User: The target is an acetyl esterase from Acetobacter, possibly just one domain: MACWCFCPVLGGKVAVAGDSAGGNLAAVLAQDGRAGLGPKPVIQLLYYPSLYGEKLFPSHRTYEKGYFLSRRSMQWYGDQYIQKEEDWLHPRFAPGLNPDLQGLPPAVIITAECDPMRDEGTAYAQALERAGVKVIYHCYPGALHAFLNFYAFMPHGKAALRLGGKALKKAFAA
The starting design is a 76-residue minibinder: MSVKDAKKTKKKQEGYRLLVTFEAPATIDEADEIVEDIVERLVAKGGSAWIDERYDEEKGVWVIDVYIKEEDLKYL

Predicted complex (target, then binder):
């Protein structure tokens, strides 16, 4: 299953955006930018992102079977992305575990209701908010993991892309 | 107290207020456009929102609740 990470540049500004594992990378790049390890994005756009490594949430159990993305599939993607066991808990590979989230760019976090990763997105949105980061949060009911890939068949996919795209456009114009 | 009222109460304790509710049996696209406009204004000014969308089986409609931080109302 393909995922994406996109770092558009306009007028000397950069943004980061991504879905699933690409959303993980986008969140990591935002944290790198704050740390002076790269450009500081004006916004992070995170679609059903993977954020907490092997930490378990209720949605992992609720949607473990019978839905598009399973726990076994998530483990397989993690194994392809993470080469060492300790990397699963390291903030660079599990950005949600970073104890310091202050000063991160504004975030738009989109989750899907019927997604093992839903609660990870919710938890990160809440942690960013508690750290003073501005957050737009939207969970789409009935949606599955990676629902953007099926936008021709799922009206939520088009709505989510449009919301994120307008947020991105406005962040560049600010 | 209903699930809806409990959620509203929890958001109020977190400094949010319910800005608007849309009910959309046949016009969800119009509600989506208004939500998108609110999001654009908040992004431009550094505001936050929590958007809760669900199906209300009793009314047979989709419902979108938009919660915004009390301090961000000045941006709208």
């Amino acid at each position: 299953m393909a995922c994406w990470c996109f770092c558009p540049v306009l007028g000397g500004k950069v943004a980061v955006a991504g879905d699933s594992a690409g959303g993980n990378l986008a969140a990591v790049l935002a944290q790198d930018g704050r740390a002076g390890l790269g450009p500081k994005p004006v916004i992070q756009l995170l679609y059903y992102p993977s954020l907490y490594g092997e930490k378990l949430f209720p949605s992992h159990r609720t949607y473990e079977k019978g839905y598009f993305l399973s726990r076994r599939s998530m483990q397989w993607y993690g194994d392809q992305y993470i080469q060492k066991e300790e990397d699963w808990l390291h903030p660079r590979f599990a950005p949600g575990l970073n104890p310091d989230l202050q000063g991160l760019p504004p975030a738009v976090i989109i989750t899907a209701e019927c997604d093992p990763m839903r609660d990870e997105g919710t938890a990160y949105a809440q942690a960013l908010e508690r750290a003073g980061v501005k957050v737009i949060y939207h969970c789409y009911p009935g949606a599955l993991h990676a629902f953007l890939n099926f936008y021709a068949f799922m009206p939520h996919g088009k709505a989510a892309l449009r919301l994120g795209g307008k947020a991105l456009k406005k962040a560049f114009a600010a | 107290m209903s699930v809806k009222d409990a959620k509203k109460t929890k958001k109020k304790q977190e400094g949010y207020r319910l800005l608007v509710t849309f009910e959309a049996p046949a016009t969800i696209d119009e509600a989506d456009e208004i939500v998108e406009d609110i999001v654009e204004r908040l992004v431009a000014k550094g505001g936050s929102a929590w958007i809760d969308e669900r199906y209300d089986e009793e009314k047979g409609v989709w419902v979108i609740d938009v919660y915004i931080k009390e301090e961000d109302l000045k941006y709208l």
Where do they meet?

Reply: The binder's third strand pairs with the target strand carrying V135 to H138, while its first helix lies against target I136 and the helix carrying R162 to A171. All structures here are predicted, and every outcome is computed from them rather than measured.

User: What does G46E do? That binder loop glycine only grazes target K134.

Reply: It ranks worse than the starting design. The glutamate still only grazes K134, and binder L42 loses target I136, perhaps because the loop shifts without glycine's flexibility.

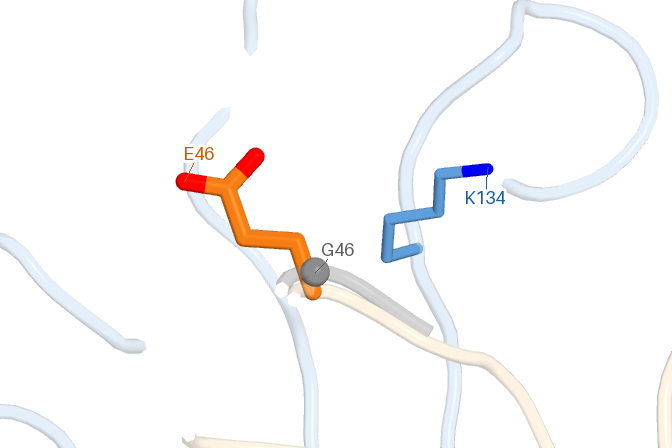
Binder G46E beside target K134, with the old side chain gray, the new one orange and target residues blue. In every panel, a dashed line is a polar contact in that particular model; some don't hold up in repeat predictions, and the text doesn't count them.

User: And S48W? This loop serine hydrogen-bonds to the backbone of target V135.

Reply: The predicted effect is strongly negative, and the binder cannot be placed reliably. Tryptophan lacks the hydroxyl and may be too bulky beside the paired strands.

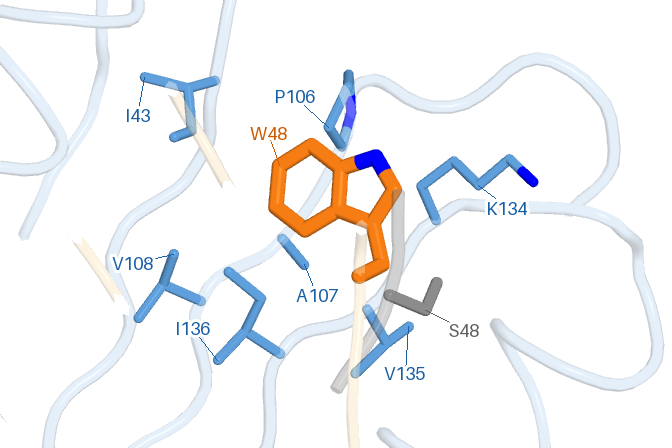
Binder S48W near target K134, V135 and I136.

User: What about E53Q? On the third strand, E53 hydrogen-bonds to target H138 and rests against it and P141.

Reply: This variant ranks better and becomes the current lead. Glutamine keeps those contacts, binder D32 gains a hydrogen bond to target H156, and binder V35 reaches H138, though binder E71 loses its salt bridge to target K134. Removing the charge may let the helix settle closer.

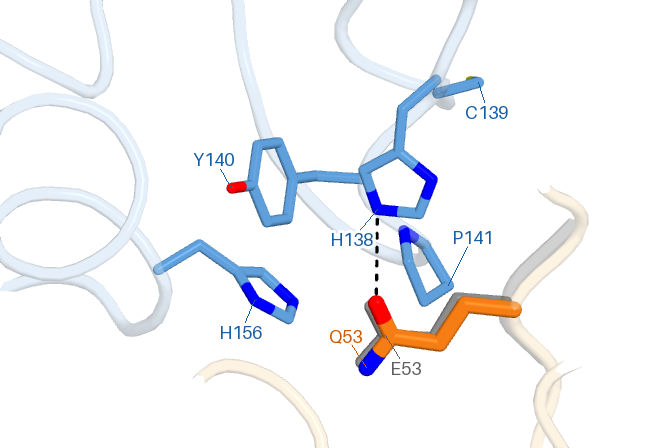
Binder E53Q with target H138, P141 and H156.

User: V39P changes a helix valine lying against target I136 and L163. How does it fare?

Reply: Worse than the current lead. Proline touches both residues, but binder E36, L42 and A44 lose packing contacts. Lacking a backbone NH, it probably distorts the helix.

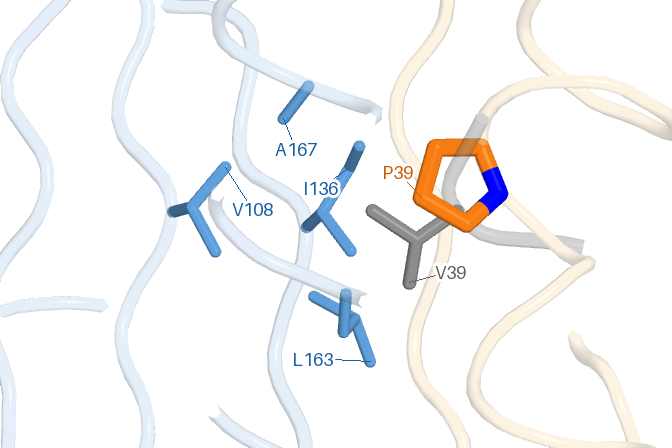
Binder V39P facing target I136 and L163.

User: Take D29E/G46E/Q53E. Helix residue D29 has no lasting contact, G46 brushes target K134, and Q53 hydrogen-bonds to target H138.

Reply: Together they rank far worse. Contacts at those positions are unchanged, but binder D32 and E36 lose packing on target H156 and A159, and binder E14 nears target E129. Like-charge repulsion may contribute, though no single substitution can be blamed.

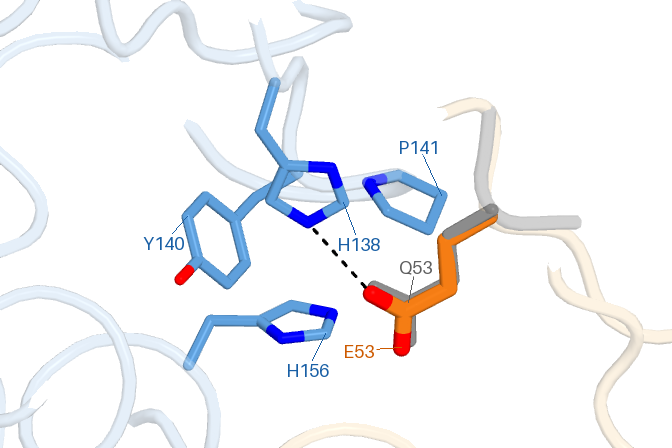
Binder Q53E near target H138, Y140 and P141.

User: And Y16D/G46E/Q53E, where the loop residue Y16 rests on target E129?

Reply: The predicted effect is positive, making this the current lead. D16 makes no lasting contact, positions 46 and 53 keep theirs, and binder R17 now forms a salt bridge with E129. With E53 restored, this variant differs from G46E alone only by Y16D, so that substitution helps in this background, possibly by letting the region facing E129 rearrange.

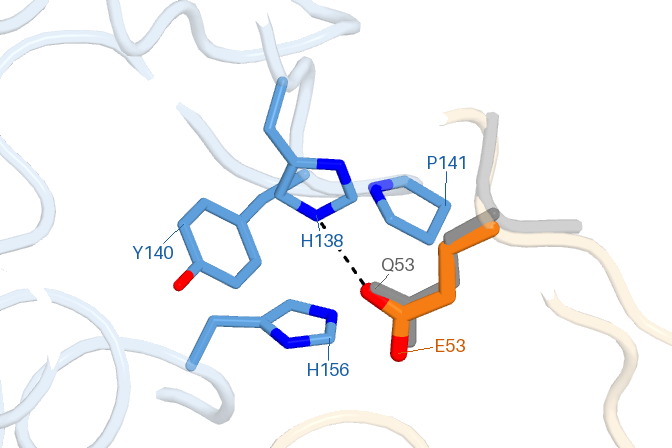
Binder Q53E with target H138, P141 and H156.

User: What of E40T? In the helix, E40 lies against target K166 and K170, forming a salt bridge with the latter.

Reply: The ranking is essentially unchanged, so the lead stays. Threonine touches both lysines without the salt bridge, which therefore seems dispensable.

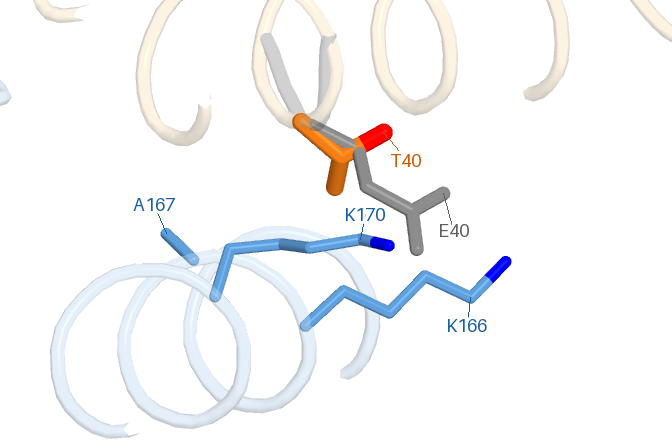
Binder E40T beside target K166 and K170.

User: Consider L42M/A49Y/W50E. L42 touches target I136, A49 pairs with the backbone of target V135 and Y137, and W50 covers target T122, A125, Q126, E129 and Y137.

Reply: It ranks far worse. Y49 keeps the pairing and touches I136, but M42 loses its contact and E50 retains only Y137. Trading a broad aromatic surface for an acid near E129 is a plausible cause, though it is not isolated.

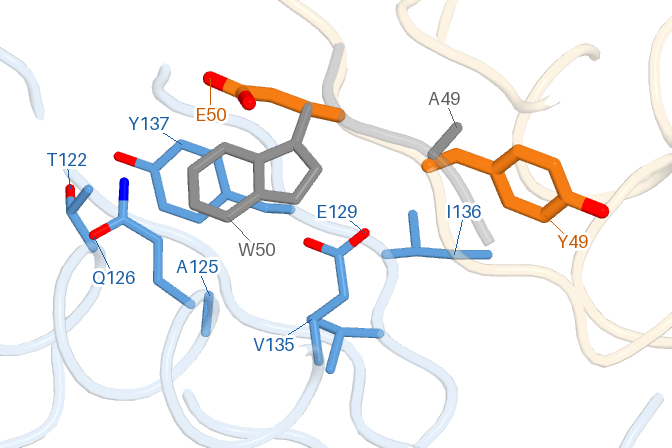
Binder W50E and A49Y with target T122, Q126, E129, I136 and Y137.

User: How about E36D? This helix glutamate contacts target A159, R162 and L163, and forms salt bridges with R162 and K166.

Reply: The predicted effect is neutral. The shorter aspartate keeps the R162 bridge and the L163 contact, so reaching K166 appears unnecessary.

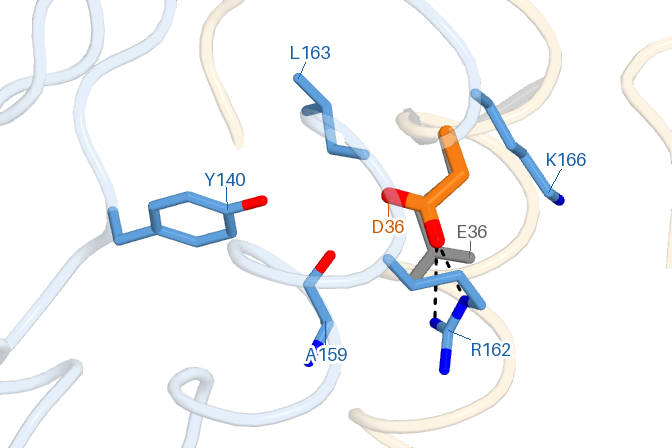
Binder E36D near target R162, L163 and K166.

User: What happens with R17L/L42F/G47P? Strand residue R17 pairs with target E129, L42 sits on target I136, and loop residue G47 skims target K134 and I136.

Reply: It ranks level with the current lead. L17 loses the salt bridge, F42 and P47 touch the target only lightly, and binder V43 picks up I136. Either that bridge is inessential or other changes compensate.

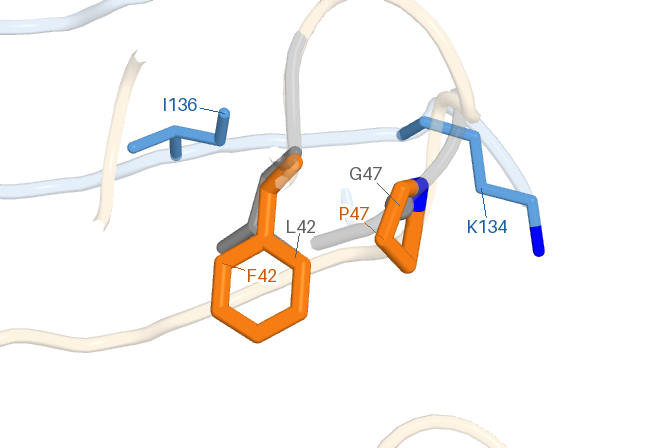
Binder G47P and L42F by target K134 and I136.

User: And I51L? The backbone of I51 hydrogen-bonds to target Y137 and H138, and the residue leans on H138.

Reply: The ranking hardly moves. Leucine keeps every contact, probably because backbone bonds matter more here than side-chain branching.

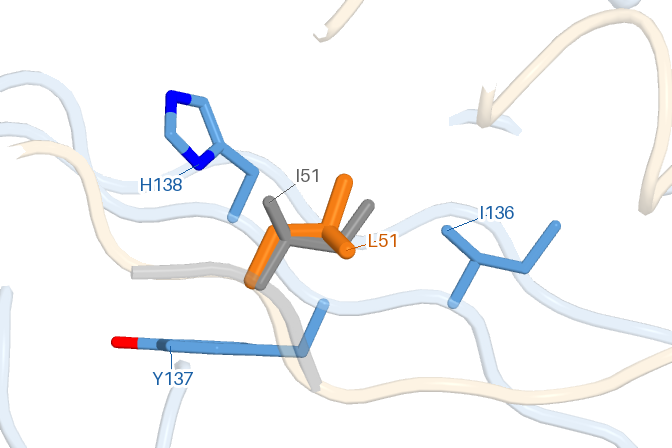
Binder I51L alongside target Y137 and H138.

User: E40K reverses the charge facing target K166 and K170. What follows?

Reply: There is no appreciable predicted effect. The lysine lies against both without a salt bridge; solvent exposure may soften the repulsion.

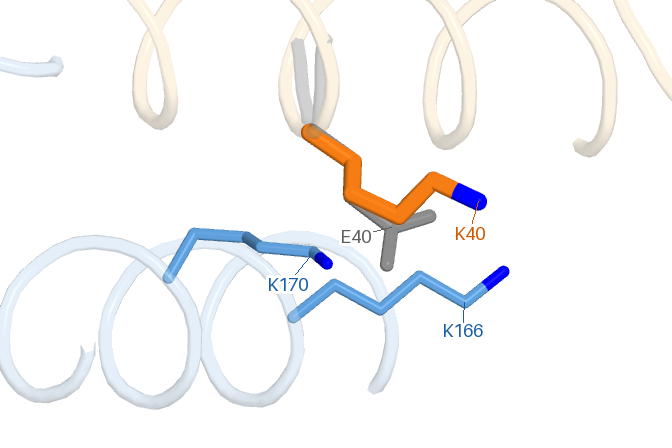
Binder E40K next to target K166 and K170.

User: What about E36T/L42W/G47W? E36 bridges to target R162 and K166, L42 meets target I136, and G47 brushes target K134 and I136.

Reply: This combination ranks far worse. T36 touches L163 and K166 without salt bridges, W42 stays on I136, and W47 grazes K134 and target V135. Binder V43 and A44 lose contacts, so the tryptophans may displace the helix end, but the three effects cannot be separated.

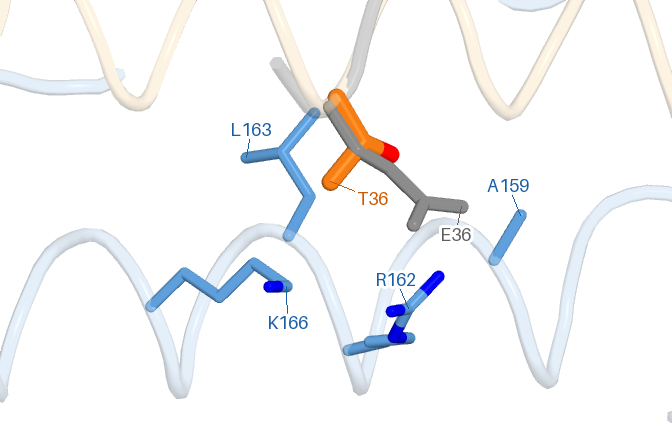
Binder E36T facing target R162, L163 and K166.

User: And E53P, at the glutamate that hydrogen-bonds to target H138 and touches P141?

Reply: It ranks about the same. Proline rests on both residues without the hydrogen bond, and binder I51 loses its packing on H138. That hydrogen bond seems optional.

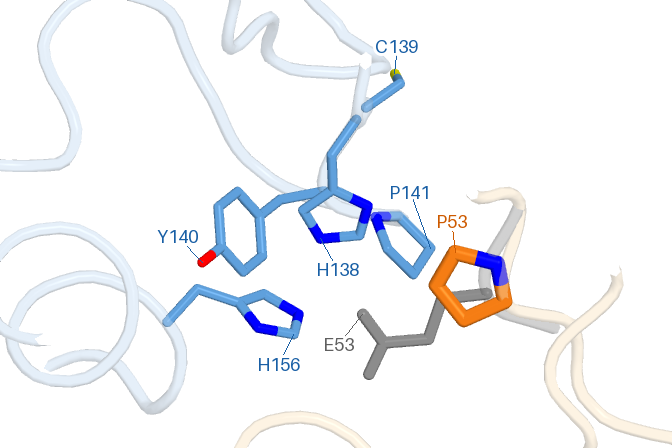
Binder E53P against target H138 and P141.

User: How does E40I fare, replacing the acid beside target K166 and K170?

Reply: Its predicted effect is negligible. Isoleucine touches both lysines and adds target A167. Like threonine and lysine, it suggests a permissive position.

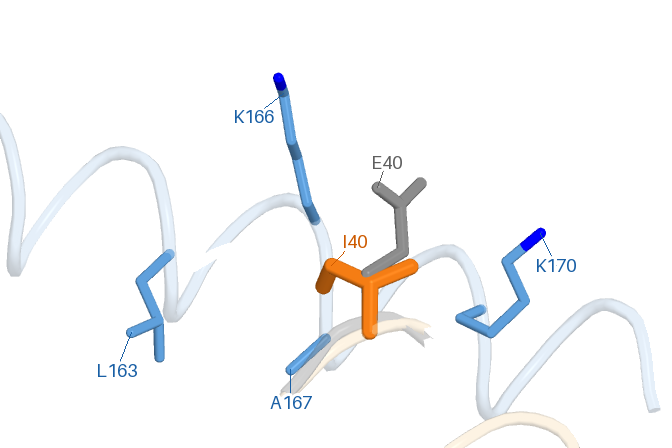
Binder E40I with target K166, A167 and K170.

User: I28V/E36V/A44L lies within the helix, where I28 touches target H156, E36 bridges to target R162 and K166, and A44 meets target K170. What happens?

Reply: It ranks on a par with the current lead. V28 only skims target P155 and H156, V36 keeps packing but loses both salt bridges, and L44 shifts to target A171. New backbone hydrogen bonds from binder L42 and K45 to target K134 may offset the losses.

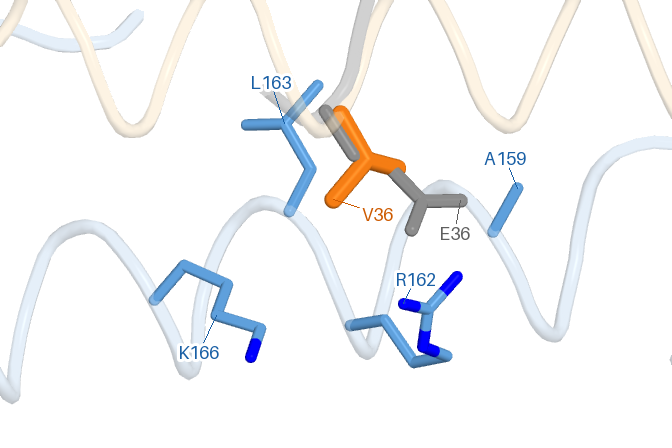
Binder E36V near target A159, R162 and L163.

User: And R17A/G47F/D52N? R17 pairs with target E129, G47 skims target K134 and I136, and strand residue D52 grazes target H138.

Reply: The predicted effect is strongly negative. A17 and N52 make no lasting contact, F47 brushes target V135 and I136, and binder V43 and A44 lose contacts. The earlier variant with R17L tolerated losing the salt bridge, so bulk at 47 is a suspect, though unproven.

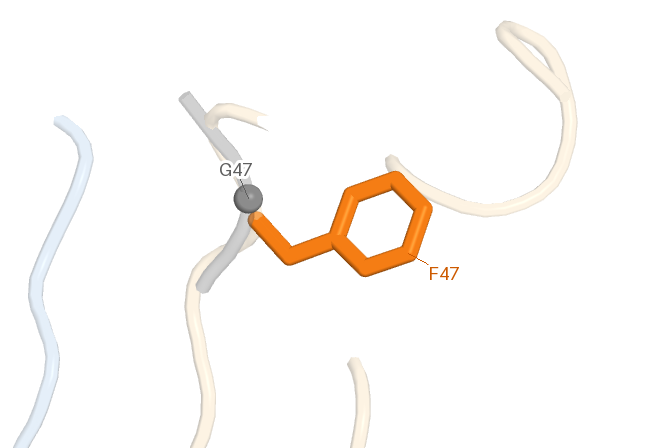
Binder G47F, with no target residue close enough to be drawn.

User: Which design ranks best overall?

Reply: The one carrying Y16D/G46E relative to the start, with E53 restored. It ranks far better than the starting design, and its predicted interface is confident.
Its sequence is: MSVKDAKKTKKKQEGDRLLVTFEAPATIDEADEIVEDIVERLVAKEGSAWIDERYDEEKGVWVIDVYIKEEDLKYL

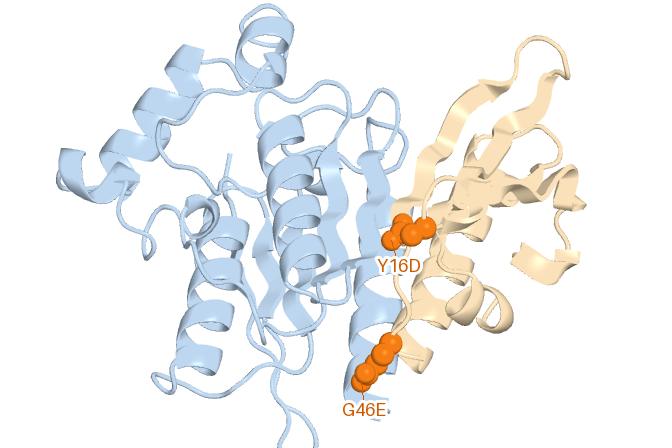
The final complex, with the target pale blue, the binder pale orange and side chains that differ from the start as orange spheres.

User: What does this target want from a binder?

Reply: The predictions favor a strand pairing through binder A49 and I51 with target V135 to H138, with a large aromatic at binder 50 covering target T122 to E129. Beside it, they favor an intact helix with hydrophobic V39 and V43 against target I136, L163, A167 and A171, and binder D32 hydrogen-bonding to target H156. Most of these side chains are not varied alone, so that reading rests largely on modelled contacts.

Aspartate is favored over tyrosine at binder 16, at least alongside E46. Binder 36, 40 and 53 accept varied side chains, 51 accepts leucine, and individual salt bridges seem expendable. Avoid proline at 39 and tryptophan at 48, and be wary of aromatics at 47 or an acid at 50, which appear only in combinations that rank far worse.